The binder covers a mostly helical surface of a DUF1553 domain-containing protein from an Acidobacteriota bacterium, where hydrophobic and aromatic side chains lie among polar and charged ones. It is an 80-residue minibinder that rests mainly on its first helix. Every structure and binding effect described here is computed rather than measured.

Target sequence: MQALNLLNDPVFFEAAQGLAMRILSEKKGGTADRIRYGFELCTSRPPDSDEIQRLTLYFNRQRDSLKSEPNAVPAMFPNRIDGTDPVDAAAWTGVSSVLLNLDEFITRE

Starting binder: SAKALLNVFRGVAANLEFLIIDESLEPSEKTKRKIEELFSAVDKLIEKAKEMGNKELYNYFKSKRKKIQKEYEEVLKANQ

The predicted pose of the binder on its target:
Amino acid sequence: MQALNLLNDPVFFEAAQGLAMRILSEKKGGTADRIRYGFELCTSRPPDSDEIQRLTLYFNRQRDSLKSEPNAVPAMFPNRIDGTDPVDAAAWTGVSSVLLNLDEFITRE
Amino acid sequence: SAKALLNVFRGVAANLEFLIIDESLEPSEKTKRKIEELFSAVDKLIEKAKEMGNKELYNYFKSKRKKIQKEYEEVLKANQ
């Protein structure tokens, strides 16, 4: 199965939104705790410190980018979660899209 | 549909941005090839937006494509 074929399916992005919702509602830790949770859900192993660092950097960059594109925020994450900044929720959709595609990054030669 | 195409674009762009970060931290030919594959996928989405006649979507995709390309070129330059 090719990861690019999954990315070409619009349902894949909807799955990323669903995973973001799950991470946000089920895990109440900081960014690293949420990355560990989502990573293990997708890969069945814990991330190493480099993987946490890269995904944390990516999350922060997505959050900053979304602050400058407020019209993109509801499209990235259309639901509301009490106590969660909508910009953060939208950034978690971006992270979740990467997490769902990790098999392509980690297991490919 | 425009919504479906935008959803595909957002997934591809998210993964492309992550790979560019990965390349900046640990350069590799494997990562460069994946980045180039995803840029090609973005270019196909731009053509689909054009074929639909959706100028707003086409312009948005082109603008994002250009921004991401500039980020990648800066990473390649910094890694030299």
């Amino acid at each position: 199965m090719q990861a690019l074929n999954l990315l070409n399916d619009p349902v894949f992005f909807e799955a990323a939104q669903g995973l973001a919702m799950r991470i946000l509602s089920e895990k109440k830790g900081g960014t690293a705790d949420r990355i560990r949770y989502g990573f293990e859900l997708c890969t069945s192993r814990p991330p190493d410190s480099d993987e946490i660092q890269r995904l944390t950097l990516y999350f922060n960059r997505q959050r900053d980018s979304l602050k400058s594109e407020p019209n993109a925020v509801p499209a990235m994450f259309p639901n509301r979660i009490d106590g969660t900044d909508p910009v953060d929720a939208a950034a978690w959709t971006g992270v979740s899209s990467v997490l769902l595609n990790l098999d392509e990054f980690i297991t490919r030669e | 549909s425009a919504k479906a195409l935008l959803n595909v674009f957002r997934g591809v762009a998210a993964n492309l941005e992550f790979l560019i970060i990965d390349e900046s931290l640990e350069p590799s030919e494997k990562t460069k090839r994946k980045i180039e594959e995803l840029f090609s996928a973005v270019d196909k989405l731009i053509e689909k937006a054009k074929e639909m006649g959706n100028k707003e979507l086409y312009n948005y995709f082109k603008s994002k494509r250009k921004k991401i390309q500039k980020e990648y070129e800066e990473v390649l330059k910094a890694n030299q």

Each round makes swaps in the baseline, the best binder so far.

Problem: Does p.Tyr60Arg improve predicted binding?

Solution: No, it makes it worse. Binder Tyr60, in helix 3, only grazes target Glu69, and arginine finds no steady partner. Binder Arg10 gains contact with target Ala75, but binder Lys64 loses its salt bridge to Glu69, which may explain the drop.

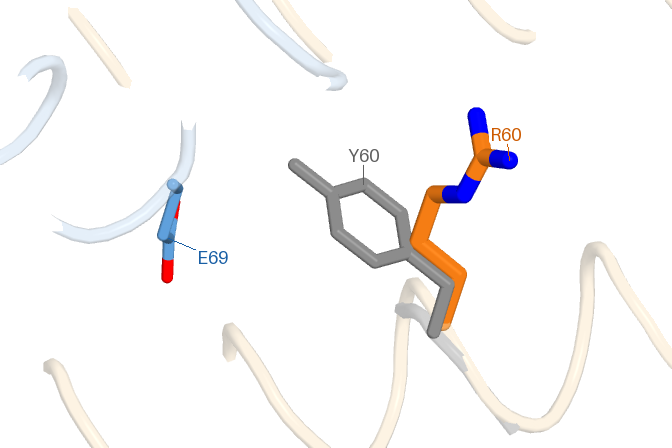
The p.Tyr60Arg swap near target Glu69, with the old side chain gray, the new one orange and target residues blue. Only one of the repeated predictions is pictured each time, with dashes for its possible hydrogen bonds; a bond that most other predictions lack is treated as absent in the text.

Problem: Should p.Val12Ile be avoided?

Solution: Not necessarily; it is predicted to be neutral. Both side chains rest on target Leu7 from helix 1, and the extra carbon reaches nothing new. Valine stays.

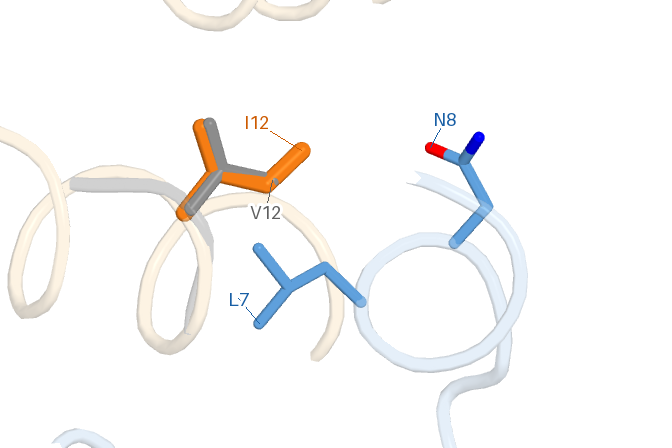
The p.Val12Ile swap beside target Leu7 and Asn8.

Problem: What would you expect p.Glu17Pro/p.Phe18Tyr to do to binding?

Solution: Probably weaken it greatly, and no reliable complex is predicted. Binder Glu17 only brushes the target, while binder Phe18 nestles among target Arg54, Leu55, Tyr58, Val98 and Phe105. Proline could distort helix 1, or tyrosine could bury a hydroxyl in a greasy pocket; this round cannot separate the two.

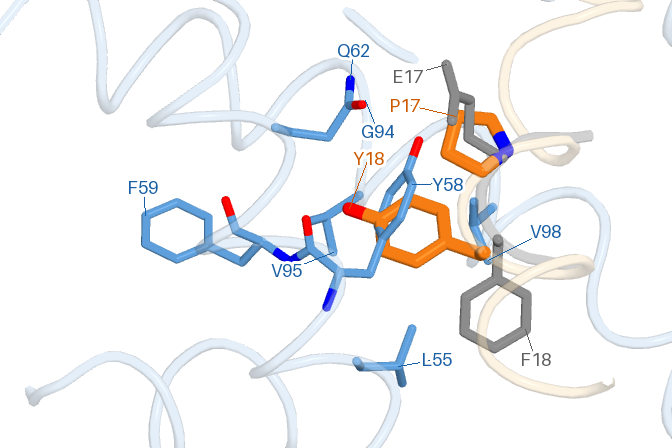
The p.Glu17Pro/p.Phe18Tyr variant laid onto the earlier pose, near target Leu55, Tyr58, Gln62 and Val98.

Problem: Is the predicted effect of p.Asn15Ser on affinity positive, negative or null?

Solution: Strongly negative. Binder Asn15, midway along helix 1, hydrogen-bonds to target Ser97 and Asn101 and fits against Leu7, Val98, Asn101 and Phe105. Serine keeps only the Phe105 contact, apparently too short to reach the polar partners.

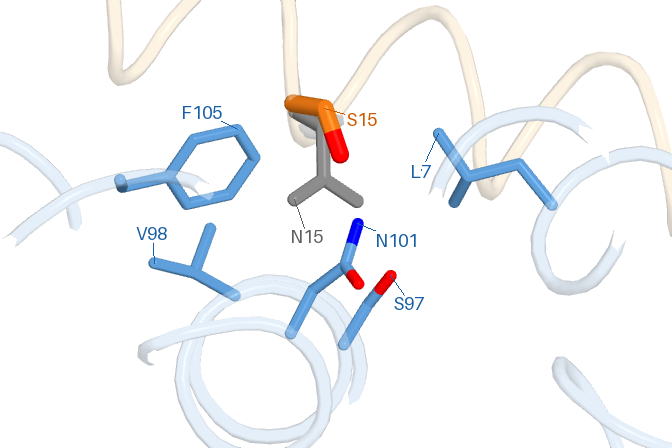
The p.Asn15Ser swap among target Leu7, Ser97, Val98, Asn101 and Phe105.

Problem: Would p.Phe18Ile/p.Glu26Lys be worth keeping?

Solution: No, predicted binding declines sharply. Of the pocket around binder Phe18, isoleucine touches only target Tyr58. In the loop after helix 1, lysine gives up the salt bridge from binder Glu26 to target Arg54. The binder shifts, and the start of its first helix loses contacts with target Pro10 and Phe13. Either swap could be responsible.

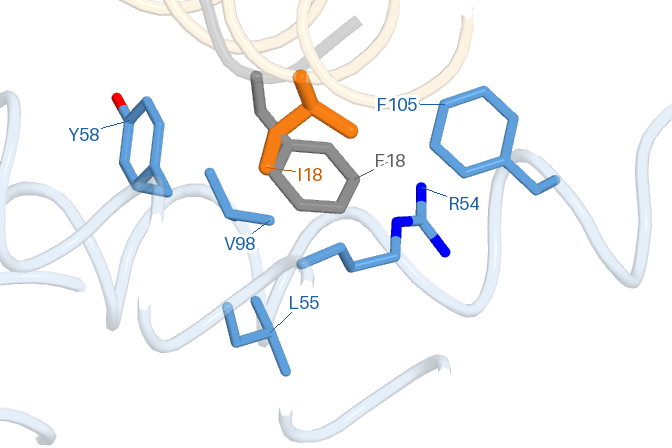
The p.Phe18Ile swap among target Arg54, Leu55, Tyr58, Val98 and Phe105.

Problem: Is p.Leu38Ala/p.Lys64Glu an upgrade over the baseline?

Solution: No, it is a large predicted downgrade. In helix 2, alanine loses the contact that leucine makes with target Leu4. In helix 3, glutamate puts a like charge beside target Glu69 in place of a salt bridge. Binder Lys67 pairs with Glu69 instead, seemingly too little to offset the combined damage.

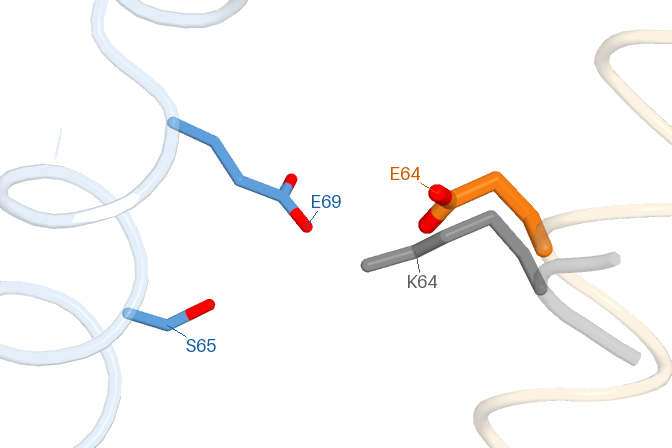
The p.Lys64Glu swap near target Ser65 and Glu69.

Problem: Does p.Leu25Met improve predicted binding?

Solution: No, it is roughly neutral. At the end of helix 1, binder Leu25 leans on target Arg54. Methionine also reaches target Gln53, but its flexible chain may settle too loosely to help. Leucine stays.

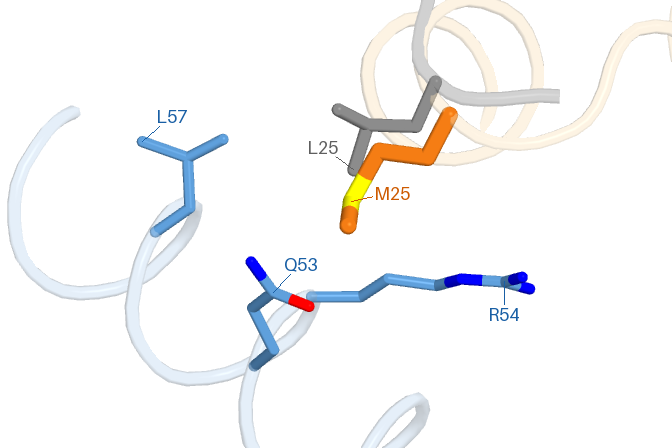
The p.Leu25Met swap beside target Gln53, Arg54 and Leu57.

Problem: Should p.Ala14Phe be avoided?

Solution: Yes, predicted binding drops steeply. The ring keeps the backbone hydrogen bond from binder position 14 to target Tyr58 and adds contacts with target Phe13, Gln62, Met76, Thr93, Gly94 and Ser97. Yet binder Phe18 loses touch with target Arg54. The bulk probably keeps helix 1 from seating properly, so more contact need not mean a better fit.

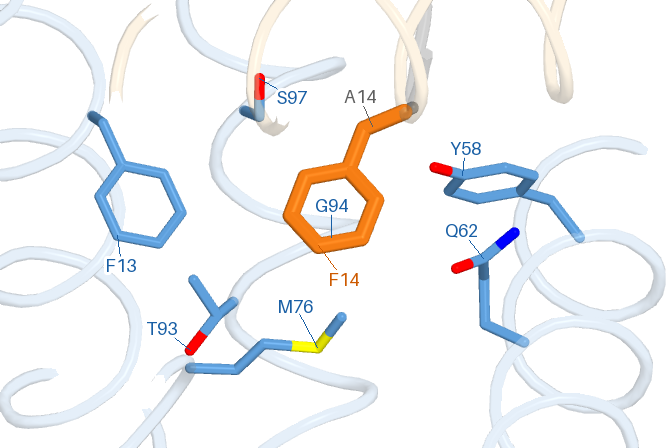
The p.Ala14Phe swap among target Phe13, Tyr58, Met76, Gly94 and Ser97.

Problem: What would you expect p.Leu25Phe to do to binding?

Solution: Probably strengthen it. Where leucine touches only target Arg54, the ring spans Gln53, Arg54 and Leu57. A broad, rigid face seems to cover this patch better than leucine or methionine does. This becomes the baseline.

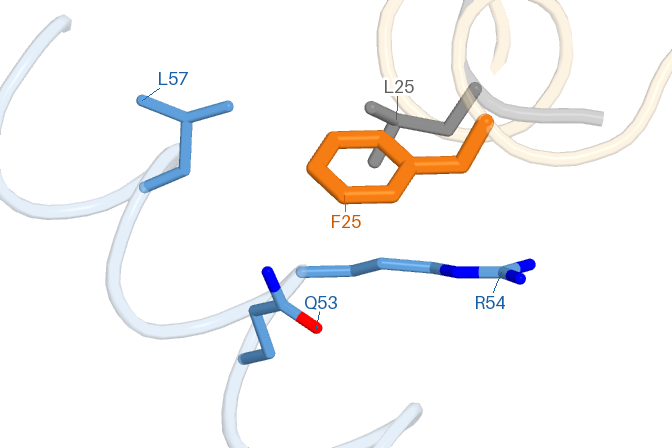
The p.Leu25Phe swap against target Gln53, Arg54 and Leu57.

Problem: Is the predicted effect of p.Arg10Leu/p.Phe18Arg positive, negative or null?

Solution: Strongly negative, with no trustworthy binding pose. Binder Arg10 lies on target Phe13 and Met76, and binder Phe18 fills its largely hydrophobic pocket. Putting a positive charge there, beside target Arg54, is the likelier problem, though neither swap is tested alone.

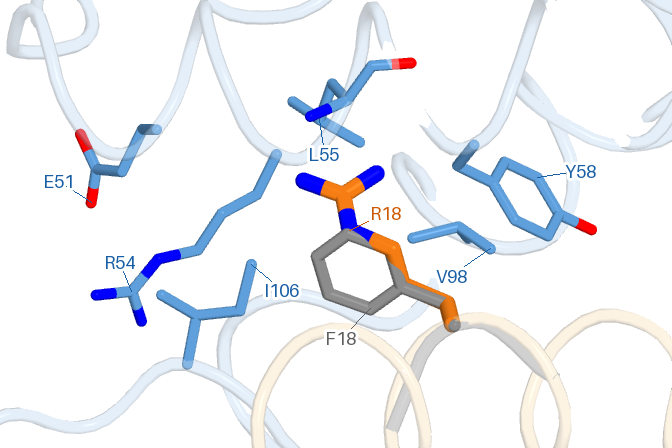
The p.Phe18Arg swap laid onto the earlier pose, near target Arg54, Leu55, Tyr58 and Val98.

Problem: Would p.Asn7Tyr/p.Ala41Ser be worth keeping?

Solution: Yes, predicted binding improves. In the baseline, binder Asn7 touches only target Phe13. Tyrosine spreads over target Pro10, Phe13, Glu14 and Gln17 and hydrogen-bonds to Gln17, while binder Glu17 gains a hydrogen bond to target Gln62. Binder position 41, in helix 2, has no steady target contact either way. Tyrosine is the plausible but unproven cause, and both swaps join the baseline.

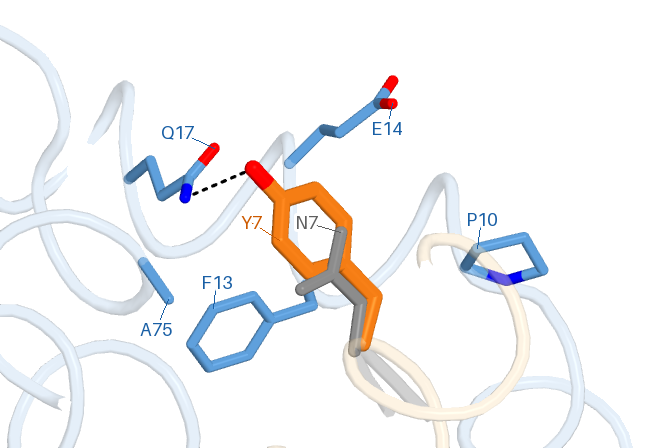
The p.Asn7Tyr swap against target Pro10, Phe13, Glu14 and Gln17.

Problem: Is p.Glu17Leu an upgrade over the baseline?

Solution: No, it is a large predicted downgrade, and the complex can no longer be placed with confidence. Leucine cannot make the hydrogen bond from binder Glu17 to target Gln62, which suggests a need for polarity. Earlier baselines manage without that bond, however, so its loss may not be the whole explanation.

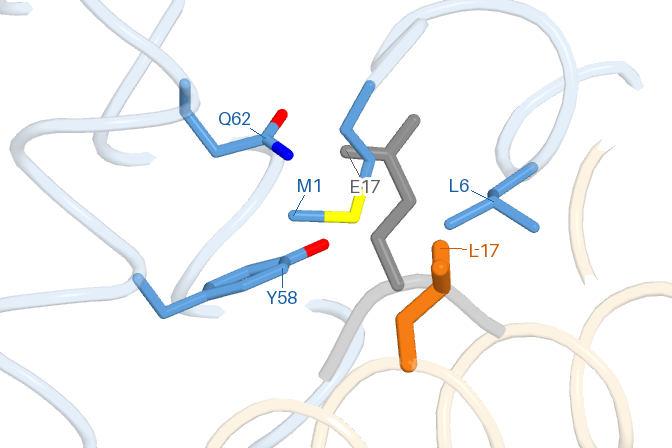
The p.Glu17Leu swap near target Tyr58 and Gln62.

Problem: Does p.Val8Ile improve predicted binding?

Solution: No, it changes little. Early in helix 1, both side chains touch target Asn8, Asp9 and Pro10, so the added bulk finds no new partner. Valine stays.

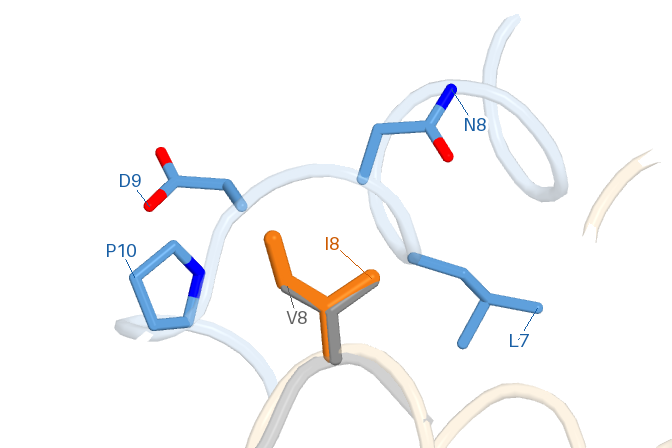
The p.Val8Ile swap beside target Asn8, Asp9 and Pro10.

Problem: Should p.Arg10His be avoided?

Solution: No, it boosts predicted binding and joins the baseline. Histidine meets target Phe13 and Met76 just as arginine does. Elsewhere, binder Tyr7 reaches target Ala75, while binder Ile21 leaves target Arg61. A compact ring may suit this nonpolar patch better than a long charged chain, but the contacts do not settle it.

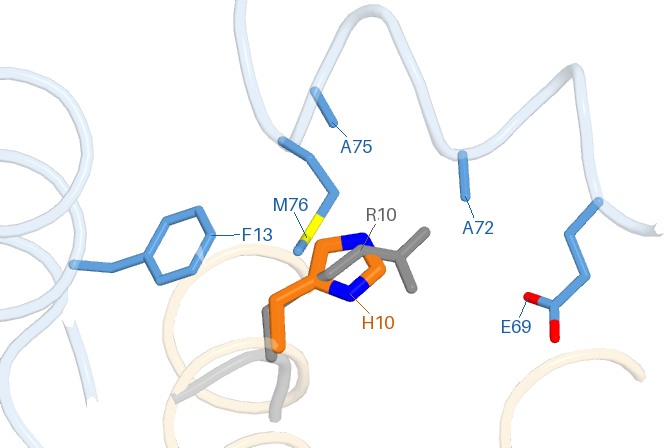
The p.Arg10His swap beside target Phe13, Ala75 and Met76.

Problem: What would you expect p.Phe25Lys/p.Leu38Asp to do to binding?

Solution: Probably weaken it severely; the prediction yields no dependable pose. Lysine replaces the ring lying on target Gln53, Arg54 and Leu57, and may repel Arg54. Aspartate replaces the hydrophobic partner of target Leu4. Either new charge could do the harm.

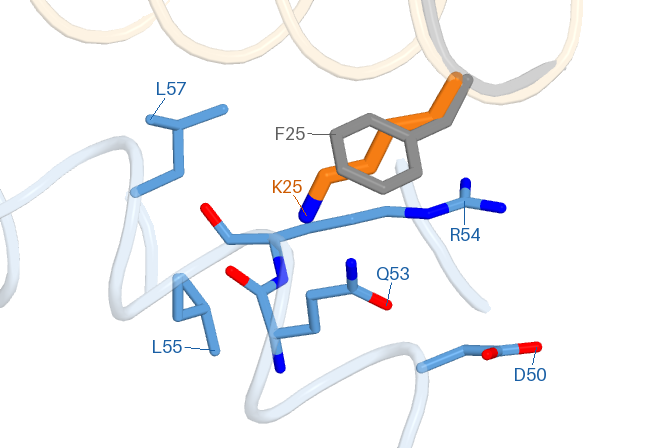
The p.Phe25Lys swap laid onto the earlier pose, near target Gln53, Arg54 and Leu57.

Problem: Is the predicted effect of p.Leu6Trp/p.Tyr7Val positive, negative or null?

Solution: Strongly negative. Binder Leu6 hardly meets target Ala75, whereas tryptophan covers Ala72 and Ala75. Valine, though, keeps only target Phe13 from tyrosine's broad footprint and loses the hydrogen bond to target Gln17. Binder Ala4 also leaves target Pro10. Losing tyrosine probably matters, although tryptophan may contribute.

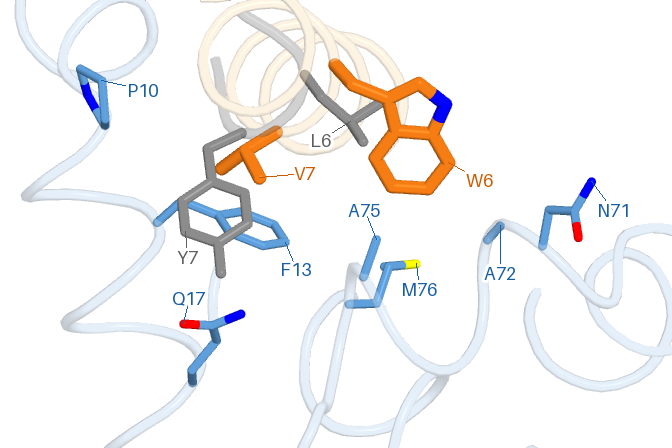
The p.Leu6Trp/p.Tyr7Val swaps near target Phe13, Gln17, Ala72 and Ala75.

Problem: Would p.Ile21Asp/p.Glu26Ile be worth keeping?

Solution: No, predicted binding declines. At binder position 21, aspartate trades packing on target Leu57 and Tyr58 for a salt bridge to target Arg61. Isoleucine at binder position 26 forfeits the bridge to target Arg54, and binder Phe25 slips off target Gln53 and Arg54. The new ion pair apparently cannot repay these losses.

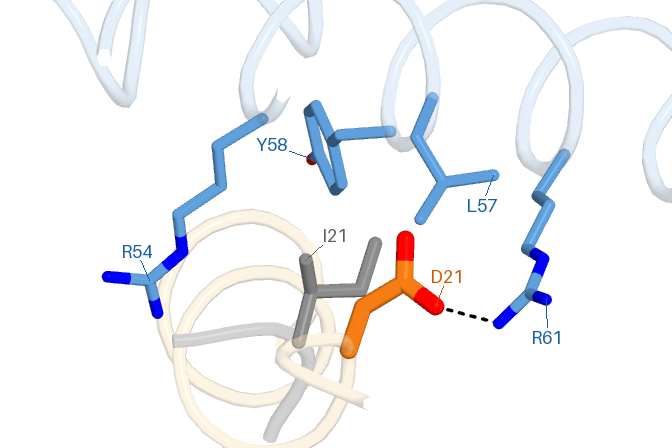
The p.Ile21Asp swap near target Leu57, Tyr58 and Arg61.

Problem: Is p.Ala4Glu/p.Lys34Tyr an upgrade over the baseline?

Solution: No, it is predicted to be a sideways move, and neither swap is kept. Glutamate touches target Pro10 as alanine does. In helix 2, binder Lys34 hydrogen-bonds to the backbone of target Glu104 and rests on Phe105. Tyrosine instead meets target Leu4 and Arg108, hydrogen-bonding to the latter, while binder Lys30 pairs with target Glu109. The exchange seems about even.

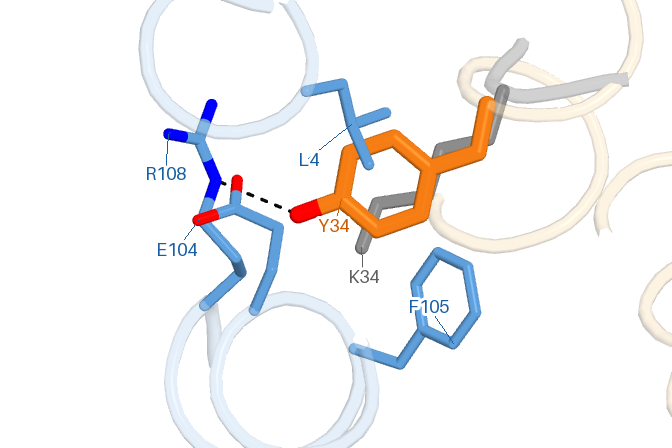
The p.Lys34Tyr swap among target Leu4, Glu104, Phe105 and Arg108.

The best design carries p.Asn7Tyr/p.Arg10His/p.Leu25Phe/p.Ala41Ser. It is predicted to bind far better than the start, with a confidently modelled interface.

Final binder: SAKALLYVFHGVAANLEFLIIDESFEPSEKTKRKIEELFSSVDKLIEKAKEMGNKELYNYFKSKRKKIQKEYEEVLKANQ

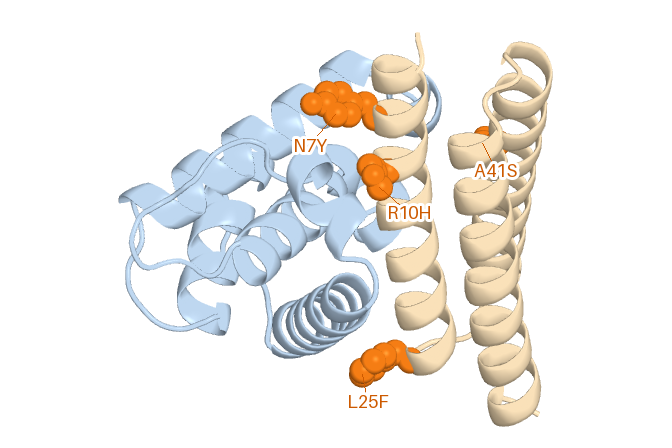
The final complex, with the target pale blue, the binder pale orange and side chains that differ from the start as orange spheres.

The predictions favor a binder whose first helix carries the interface. At its center, they favor a small residue at binder position 14, asparagine at 15 to bond with target Ser97 and Asn101, and glutamate at 17 near target Gln62. Binder Phe18 suits the pocket by target Leu55, Tyr58 and Val98, though its replacements are tested only in pairs. Rings are favored toward both ends: binder Tyr7 and His10 around target Phe13, and binder Phe25 by target Leu57.

With less certainty, the predictions favor hydrophobic residues at binder positions 21 and 38, acids at 22 and 26 facing target Arg54, and binder Tyr60 and Lys64 beside target Glu69. Binder positions 8 and 12 accept valine or isoleucine. The changes to avoid are bulk at binder position 14, a shorter side chain at 15, leucine at 17 and, judging from paired swaps, proline within helix 1, charges on hydrophobic patches and like charges facing target Arg54 or Glu69.